The binder covered a helical face of a bacterial plasmid stabilization protein, where aromatic and aliphatic side chains lay among charged, mostly basic ones. The starting design was a 68-residue minibinder that met this face mainly through its second and third helices.

Target sequence: MTTKLVWTPRARSDVKKIYVDIGKSQPLAAERYFARFRAKAESLIDHPHLGERHPEIFPSARMLVEAPYVILYETVPDTDDDEIRCVEIVRVNDGRRDLRTLF

Starting binder: MRKQLEKALEEKKAEYKALKGILDEEERKKLRKEVIKVYEELARYVAFKGKFDEGFELLDEGYEKYSR

This is the structural model for those sequences.
């Protein structure tokens, strides 16, 4: 009944790298980005289709924006239908890079 | 100051454990946010000391266990 939110090991590592890199010069900003990524992803529990499809990145890709970063995720099952069991956060990356190179 | 923040964190976690079965959902949500705030304070302290890996792990633990 309730959609589960899962963070892949790679997505956790992505967020850690962002946090550490920003934190070296701006610890409070790093903390704010961490909180924003978590909040944006958690909105998917109630709204799993909030992110638009981006099949040019990978076939099941959906994207949320937390500028300048994007959160790439997929639903399980990969459908537009109401019954989503799981939202899986796959990557969190700078949206200015060519995201197709991540896969 | 680190020891004081660690003690505050353990005390707030214990407070949540003691009260969560009694509180209504909105009160539990408020208390979870208070626990997260103490995690953030400790993470901020260690990050300002240059321990960014440790700061991340504190934030990750706090949000994983208490954000929902």
């Amino acid at each position: 009944m309730t959609t589960k939110l899962v963070w892949t090991p790679r997505a956790r590592s992505d967020v850690k790298k962002i946090y550490v890199d920003i934190g070296k010069s701006q610890p409070l900003a790093a903390e704010r980005y961490f909180a924003r990524f978590r909040a944006k992803a958690e909105s998917l529990i109630d709204h799993p289709h909030l992110g638009e499809r981006h099949p040019e990145i990978f076939p099941s890709a959906r994207m949320l924006v937390e500028a300048p970063y994007v959160i790439l995720y997929e639903t399980v099952p990969d459908t537009d239908d109401d019954e989503i069991r799981c939202v899986e956060i796959v990557r969190v990356n700078d949206g200015r890079r060519d995201l197709r190179t991540l896969f | 100051m680190r020891k004081q923040l660690e003690k505050a964190l353990e005390e707030k976690k214990a407070e949540y454990k003691a009260l969560k079965g009694i509180l209504d959902e909105e009160e539990r949500k408020k208390l979870r946010k208070e626990v997260i705030k103490v995690y953030e304070e400790l993470a901020r302290y260690v990050a300002f000391k240059g321990k960014f890996d440790e700061g991340f792990e504190l934030l990750d633990e706090g949000y994983e266990k208490y954000s929902r």

All structures and binding outcomes here were computed, not measured. Each round applied mutations to the incumbent, the best design so far, and was judged against it.

## Round 1: F48 and F56

The binder mutations F48->V and F56->V together scored far below the starting design. F48, on helix 2, had rested against target P27 and L28, while F56, on helix 3, had sat among target V15, K16, Y19 and F34. The variant could not be placed with confidence. Valine probably reached too little of these surfaces, though either mutation could have been responsible.

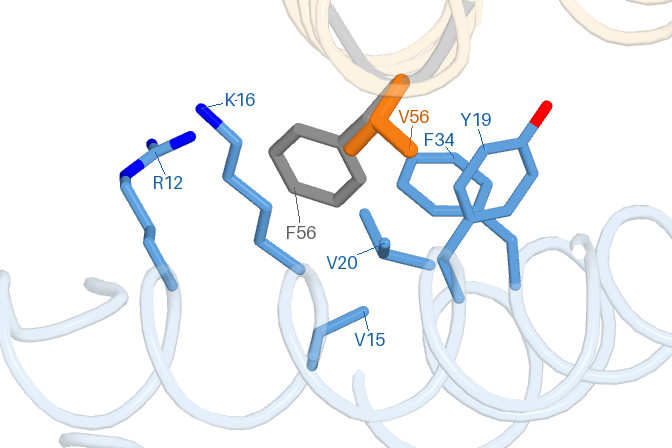
F56->V is overlaid on the earlier pose near target V15, K16, Y19 and F34, with the old side chain gray, the new one orange and the target's residues blue. Only one of the repeated predictions is pictured each time, with dashes for its possible hydrogen bonds; the text goes by what most predictions agree on, which may be fewer bonds.

## Round 2: D53 and F56

Pairing D53->F with F56->I brought a large predicted loss, and no reliable pose emerged. On helix 3, binder D53 had formed a salt bridge with target K16, which phenylalanine cannot make. Isoleucine kept position 56 hydrophobic, but its branched shape may have been a poor substitute for a flat ring.

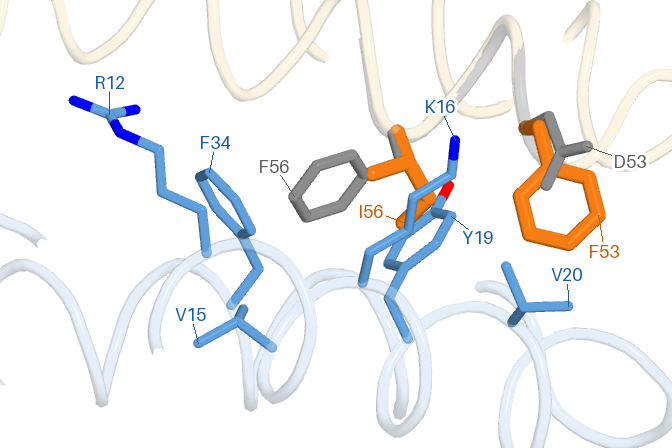
F56->I and D53->F are laid onto the earlier pose beside target V15, K16, Y19 and F34.

## Round 3: F52 and Y63

With F52->L and Y63->Q, the binder ranked far lower. Near opposite ends of helix 3, F52 had covered target V20, G23 and K24, and Y63 had lain against target F34, A35 and R38. Both rings went at once and the model found no dependable placement, so their contributions could not be separated.

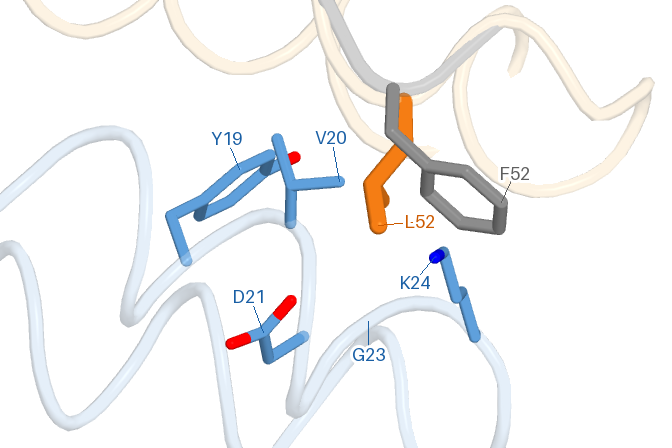
F52->L is superimposed on the earlier pose near target V20, G23 and K24.

## Round 4: E40 and F56

E40->R with F56->E was predicted to impair binding severely. Binder E40, on helix 2, had sat close to the like charge of target E31, so arginine might have suited it. Glutamate at 56, however, would put a charge into a largely nonpolar site, which plausibly outweighed any benefit. No trustworthy pose was available to check this.

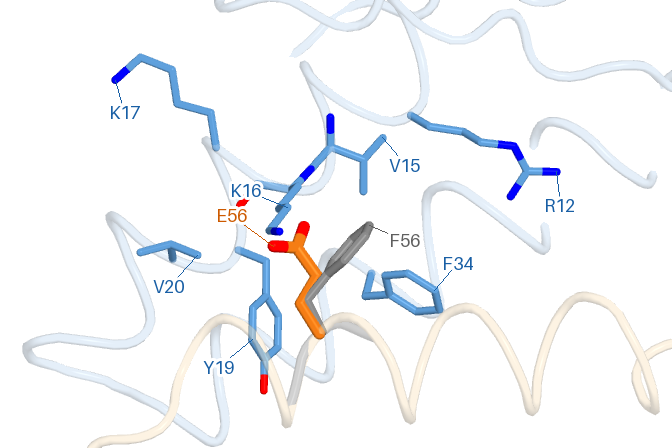
F56->E appears on the earlier pose among target V15, K16, Y19 and F34.

## Round 5: F56 and E64

A variant carrying F56->V and E64->Q was much less likely to bind, by the model, and its position was uncertain. Binder E64, late in helix 3, had made salt bridges with target R12 and R38, and glutamine removed that charge. Every replacement of F56 had now accompanied a large predicted loss, which suggested that the ring mattered, although it was never changed alone.

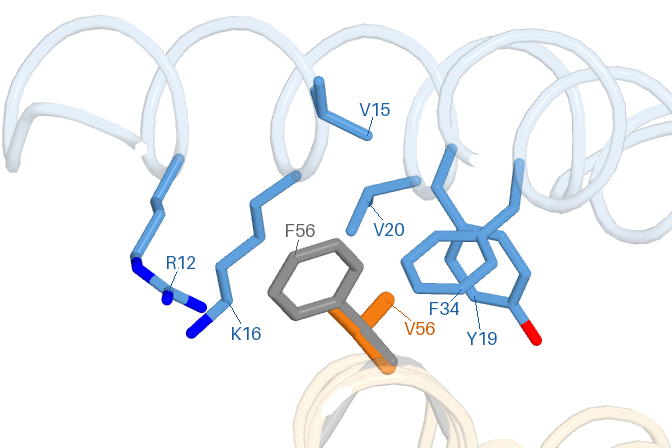
F56->V is set on the earlier pose next to target V15, K16, Y19 and F34.

## Round 6: D53 and Y63

D53->A and Y63->F scored below the incumbent. Alanine gave up the salt bridge to target K16 and only grazed K16 and V20. Binder F63 still lay against target F34 and R38 but no longer A35, and binder L59 lost touch with target E31. The ring preserved much of tyrosine's packing, and whether the missing hydroxyl or the missing charge cost more remained unclear.

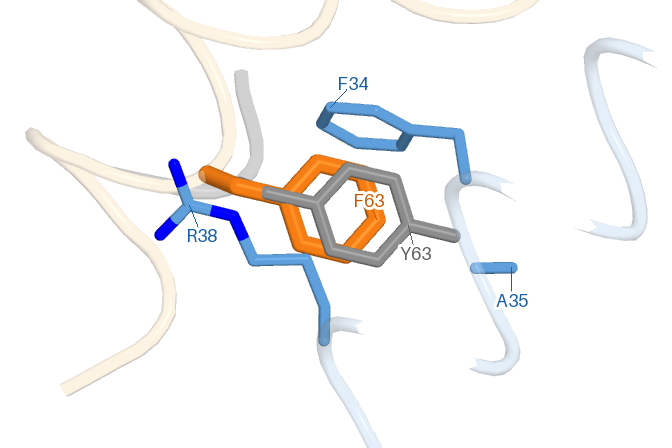
Y63->F is shown with target F34, A35 and R38.

## Round 7: A47 and F52

A large predicted loss followed A47->G and F52->L, with no credible pose. Binder A47 had only brushed target Y19 and P27, but glycine's flexibility could have destabilized helix 2. Leucine also replaced the ring that had covered target V20, G23 and K24, so the cause was ambiguous.

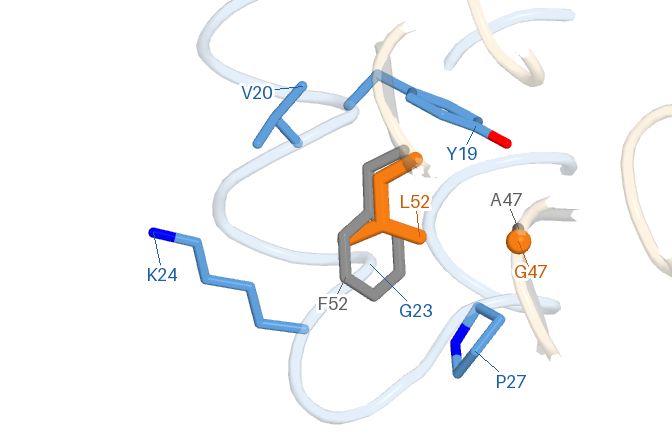
F52->L and A47->G are mapped onto the earlier pose near target Y19, V20, G23, K24 and P27.

## Round 8: F48 and E57

The combination of F48->N and E57->R ranked far lower, and the model could not settle on a pose. Small, polar asparagine was probably a poor cover for target P27 and L28. On helix 3, binder E57 had paired with target K16, and arginine would turn that attraction into repulsion.

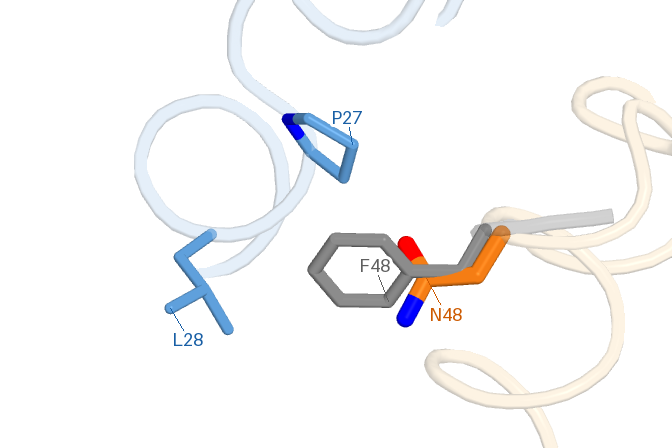
F48->N is overlaid on the earlier pose beside target P27 and L28.

## Round 9: G55 and E64

G55->A with E64->D scored above the starting design and became the incumbent. Binder G55 had hardly reached target Y19, whereas alanine's methyl group packed against it and may also have steadied helix 3. The shorter D64 kept the salt bridges to target R12 and R38. Neither mutation could be credited alone.

The salt bridge from binder D53 to target K16 disappeared, as did the contact between binder L59 and target E31. Both had also gone in round 6, and neither now looked essential.

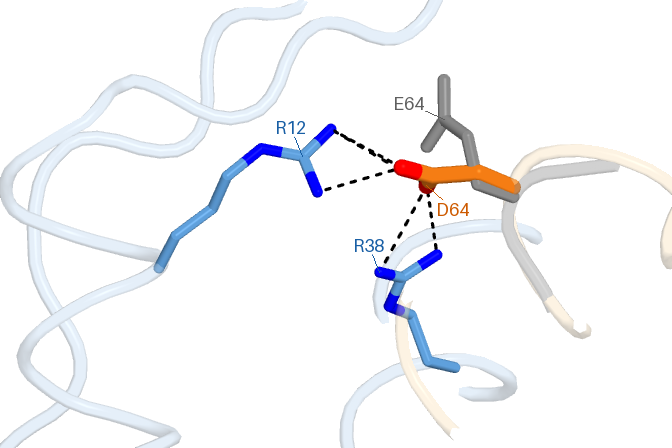
E64->D is shown with target R12 and R38.

## Round 10: F52 and A55

Introducing F52->Y and A55->K made binding far less likely, by the model, and left the placement in doubt. Tyrosine added a hydroxyl to the ring facing target V20, G23 and K24. Lysine, long and charged, may have been hard to fit where a methyl group had met target Y19.

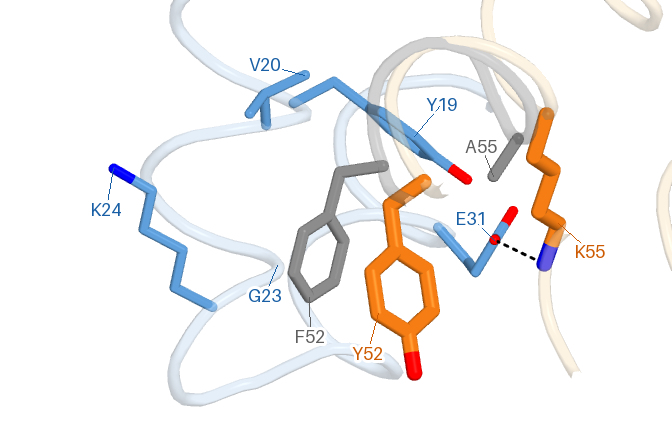
F52->Y and A55->K are drawn with target Y19, V20, G23, K24 and E31.

## Round 11: F52 and Y63

F52->K and Y63->L scored far below the incumbent, without a convincing pose. Lysine would bring a positive charge close to target K24, and leucine offered target F34, A35 and R38 no flat aromatic face. Either could have explained the result.

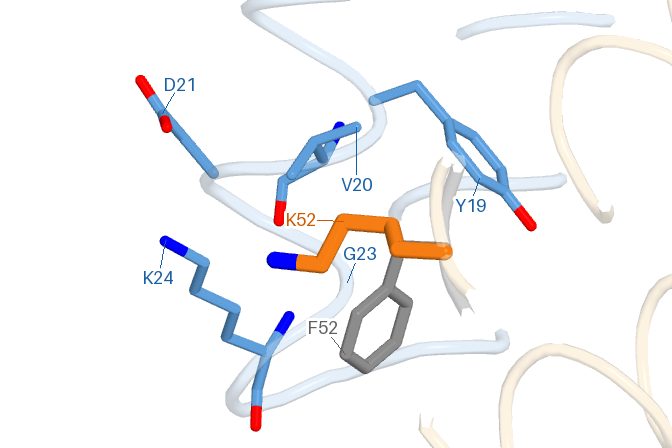
F52->K is placed on the earlier pose near target V20, G23 and K24.

## Round 12: F52 and D60

F52->H together with D60->E was predicted to improve binding, and both were carried forward. Binder H52 covered target V20, G23 and K24 as phenylalanine had, while E60, in the middle of helix 3, retained the salt bridges to target R12 and R38. The unchanged partners did not explain the gain. A more polar ring beside the lysine, or a longer reach toward the arginines, might have helped.

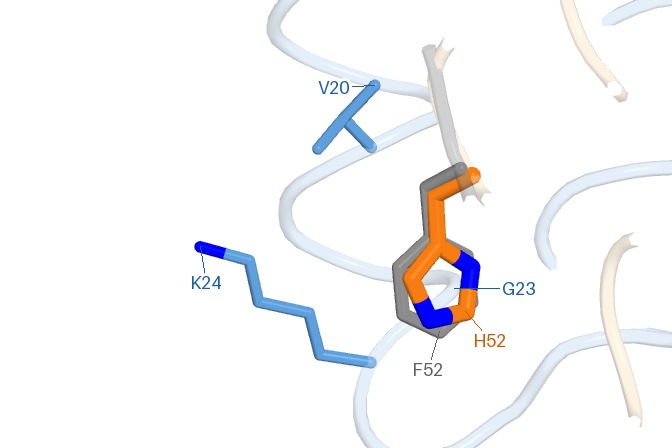
F52->H is shown against target V20, G23 and K24.

## Round 13: E40 and A55

The design with E40->H and A55->F ranked far lower. Binder H40 shed the like-charge pairing, packed against target Y19 and E31, and hydrogen-bonded to Y19. Binder F55 extended beyond Y19 to target V15, K16 and F34, the site that F56 had occupied in the incumbent.

The pose shifted. Binder K37 gained a salt bridge with target E31, binder R44 traded its packing on target L28 for Y19, and binder F48 left target P27 and L28. The bulky ring at 55 may have forced this move, and the new contacts apparently did not repay the lost ones.

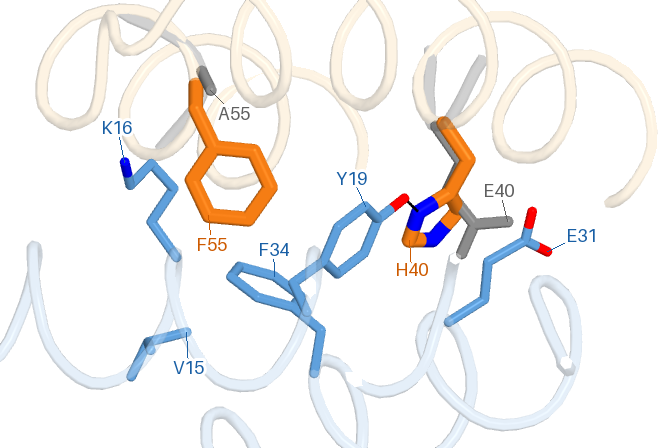
A55->F and E40->H appear with target V15, K16, Y19, E31 and F34, with the old binder laid onto the new pose.

## Round 14: D53 and D64

D53->T plus D64->Y gave a predicted loss. Threonine touched target K16 as aspartate had, but tyrosine gave up the salt bridges to target R12 and R38 and found no lasting contact. Binder E60 also lost its bridge to target R38, and binder Y63 its packing against target A35. Weaker pairing with the arginines seemed the likeliest cause.

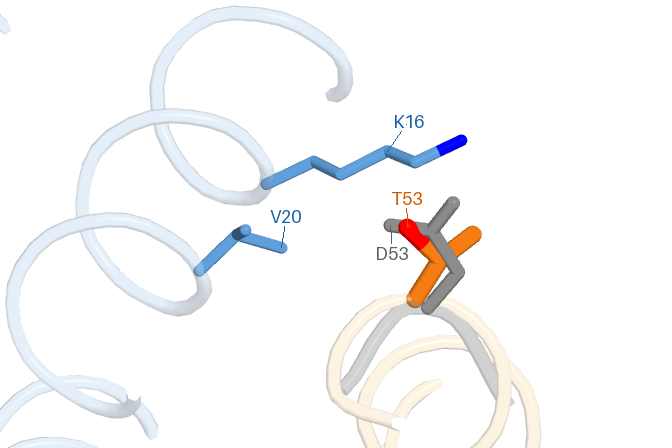
D53->T is shown beside target K16 and V20.

## Round 15: H52 and R68

With H52->L and R68->F the binder scored about level with the incumbent, which was retained. Leucine still covered target V20, G23 and K24. At the binder's C-terminus, R68 had only skimmed target E42 and I45, whereas phenylalanine packed against I45. The effects could have offset each other, but leucine's tolerance here pointed toward Y63->Q and A47->G as contributors in rounds 3 and 7.

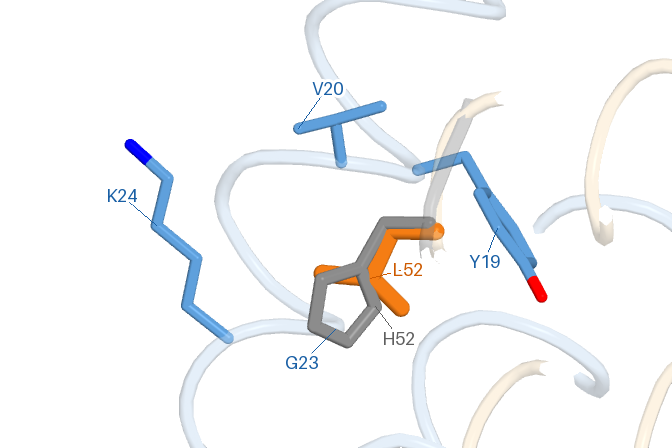
H52->L is drawn with target Y19, V20, G23 and K24.

## Round 16: K17 and E26

The binder mutations K17->E and E26->K left the ranking essentially unchanged and were not kept. These positions, on helices 1 and 2 respectively, had no persistent target contact before or after, which probably explained why reversing their charges mattered so little.

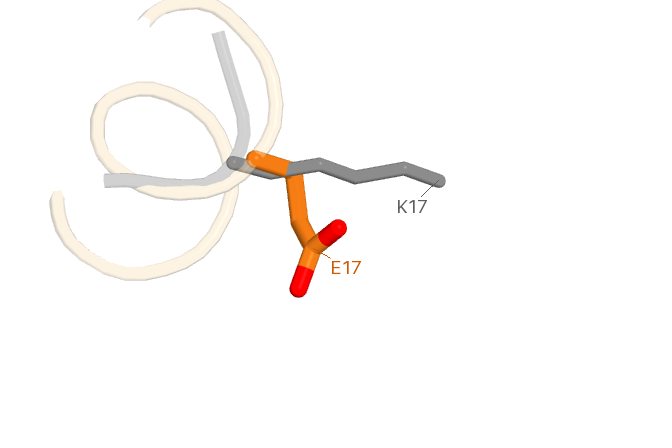
Binder K17->E is shown with no target residue close enough to draw.

## What the predictions favored

The best design came from round 12 and carried F52->H, G55->A, D60->E and E64->D. It ranked far higher than the start, with a confidently predicted interface.

Final binder: MRKQLEKALEEKKAEYKALKGILDEEERKKLRKEVIKVYEELARYVAFKGKHDEAFELLEEGYDKYSR

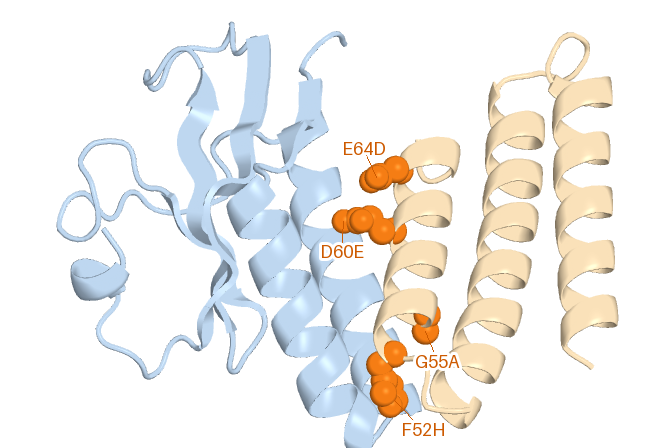
The final complex shows the target in pale blue, the binder in pale orange and the side chains that differ from the start as orange spheres.

Because mutations came in pairs, preferences at single positions remained inferences. The predictions favored aromatic side chains at three binder sites: F56 among target V15, K16, Y19 and F34, F48 over target P27 and L28, and Y63 against target F34, A35 and R38. Binder A55 and L59 filled in around target Y19. Position 52, facing target V20, G23 and K24, was more permissive, with histidine in the best design and phenylalanine and leucine also holding the contact.

Around this core, the model favored acids at binder 60 and 64 for target R12 and R38, best as E60 with D64. The best design also kept binder E57 paired with target K16, binder R44 with target E31, and binder S67 hydrogen-bonded to target E42.

The predictions argued against removing the rings at binder 48, 56 or 63, putting a large side chain at 55 or glycine at 47, neutralizing 64, and placing positive charges opposite the target's lysines.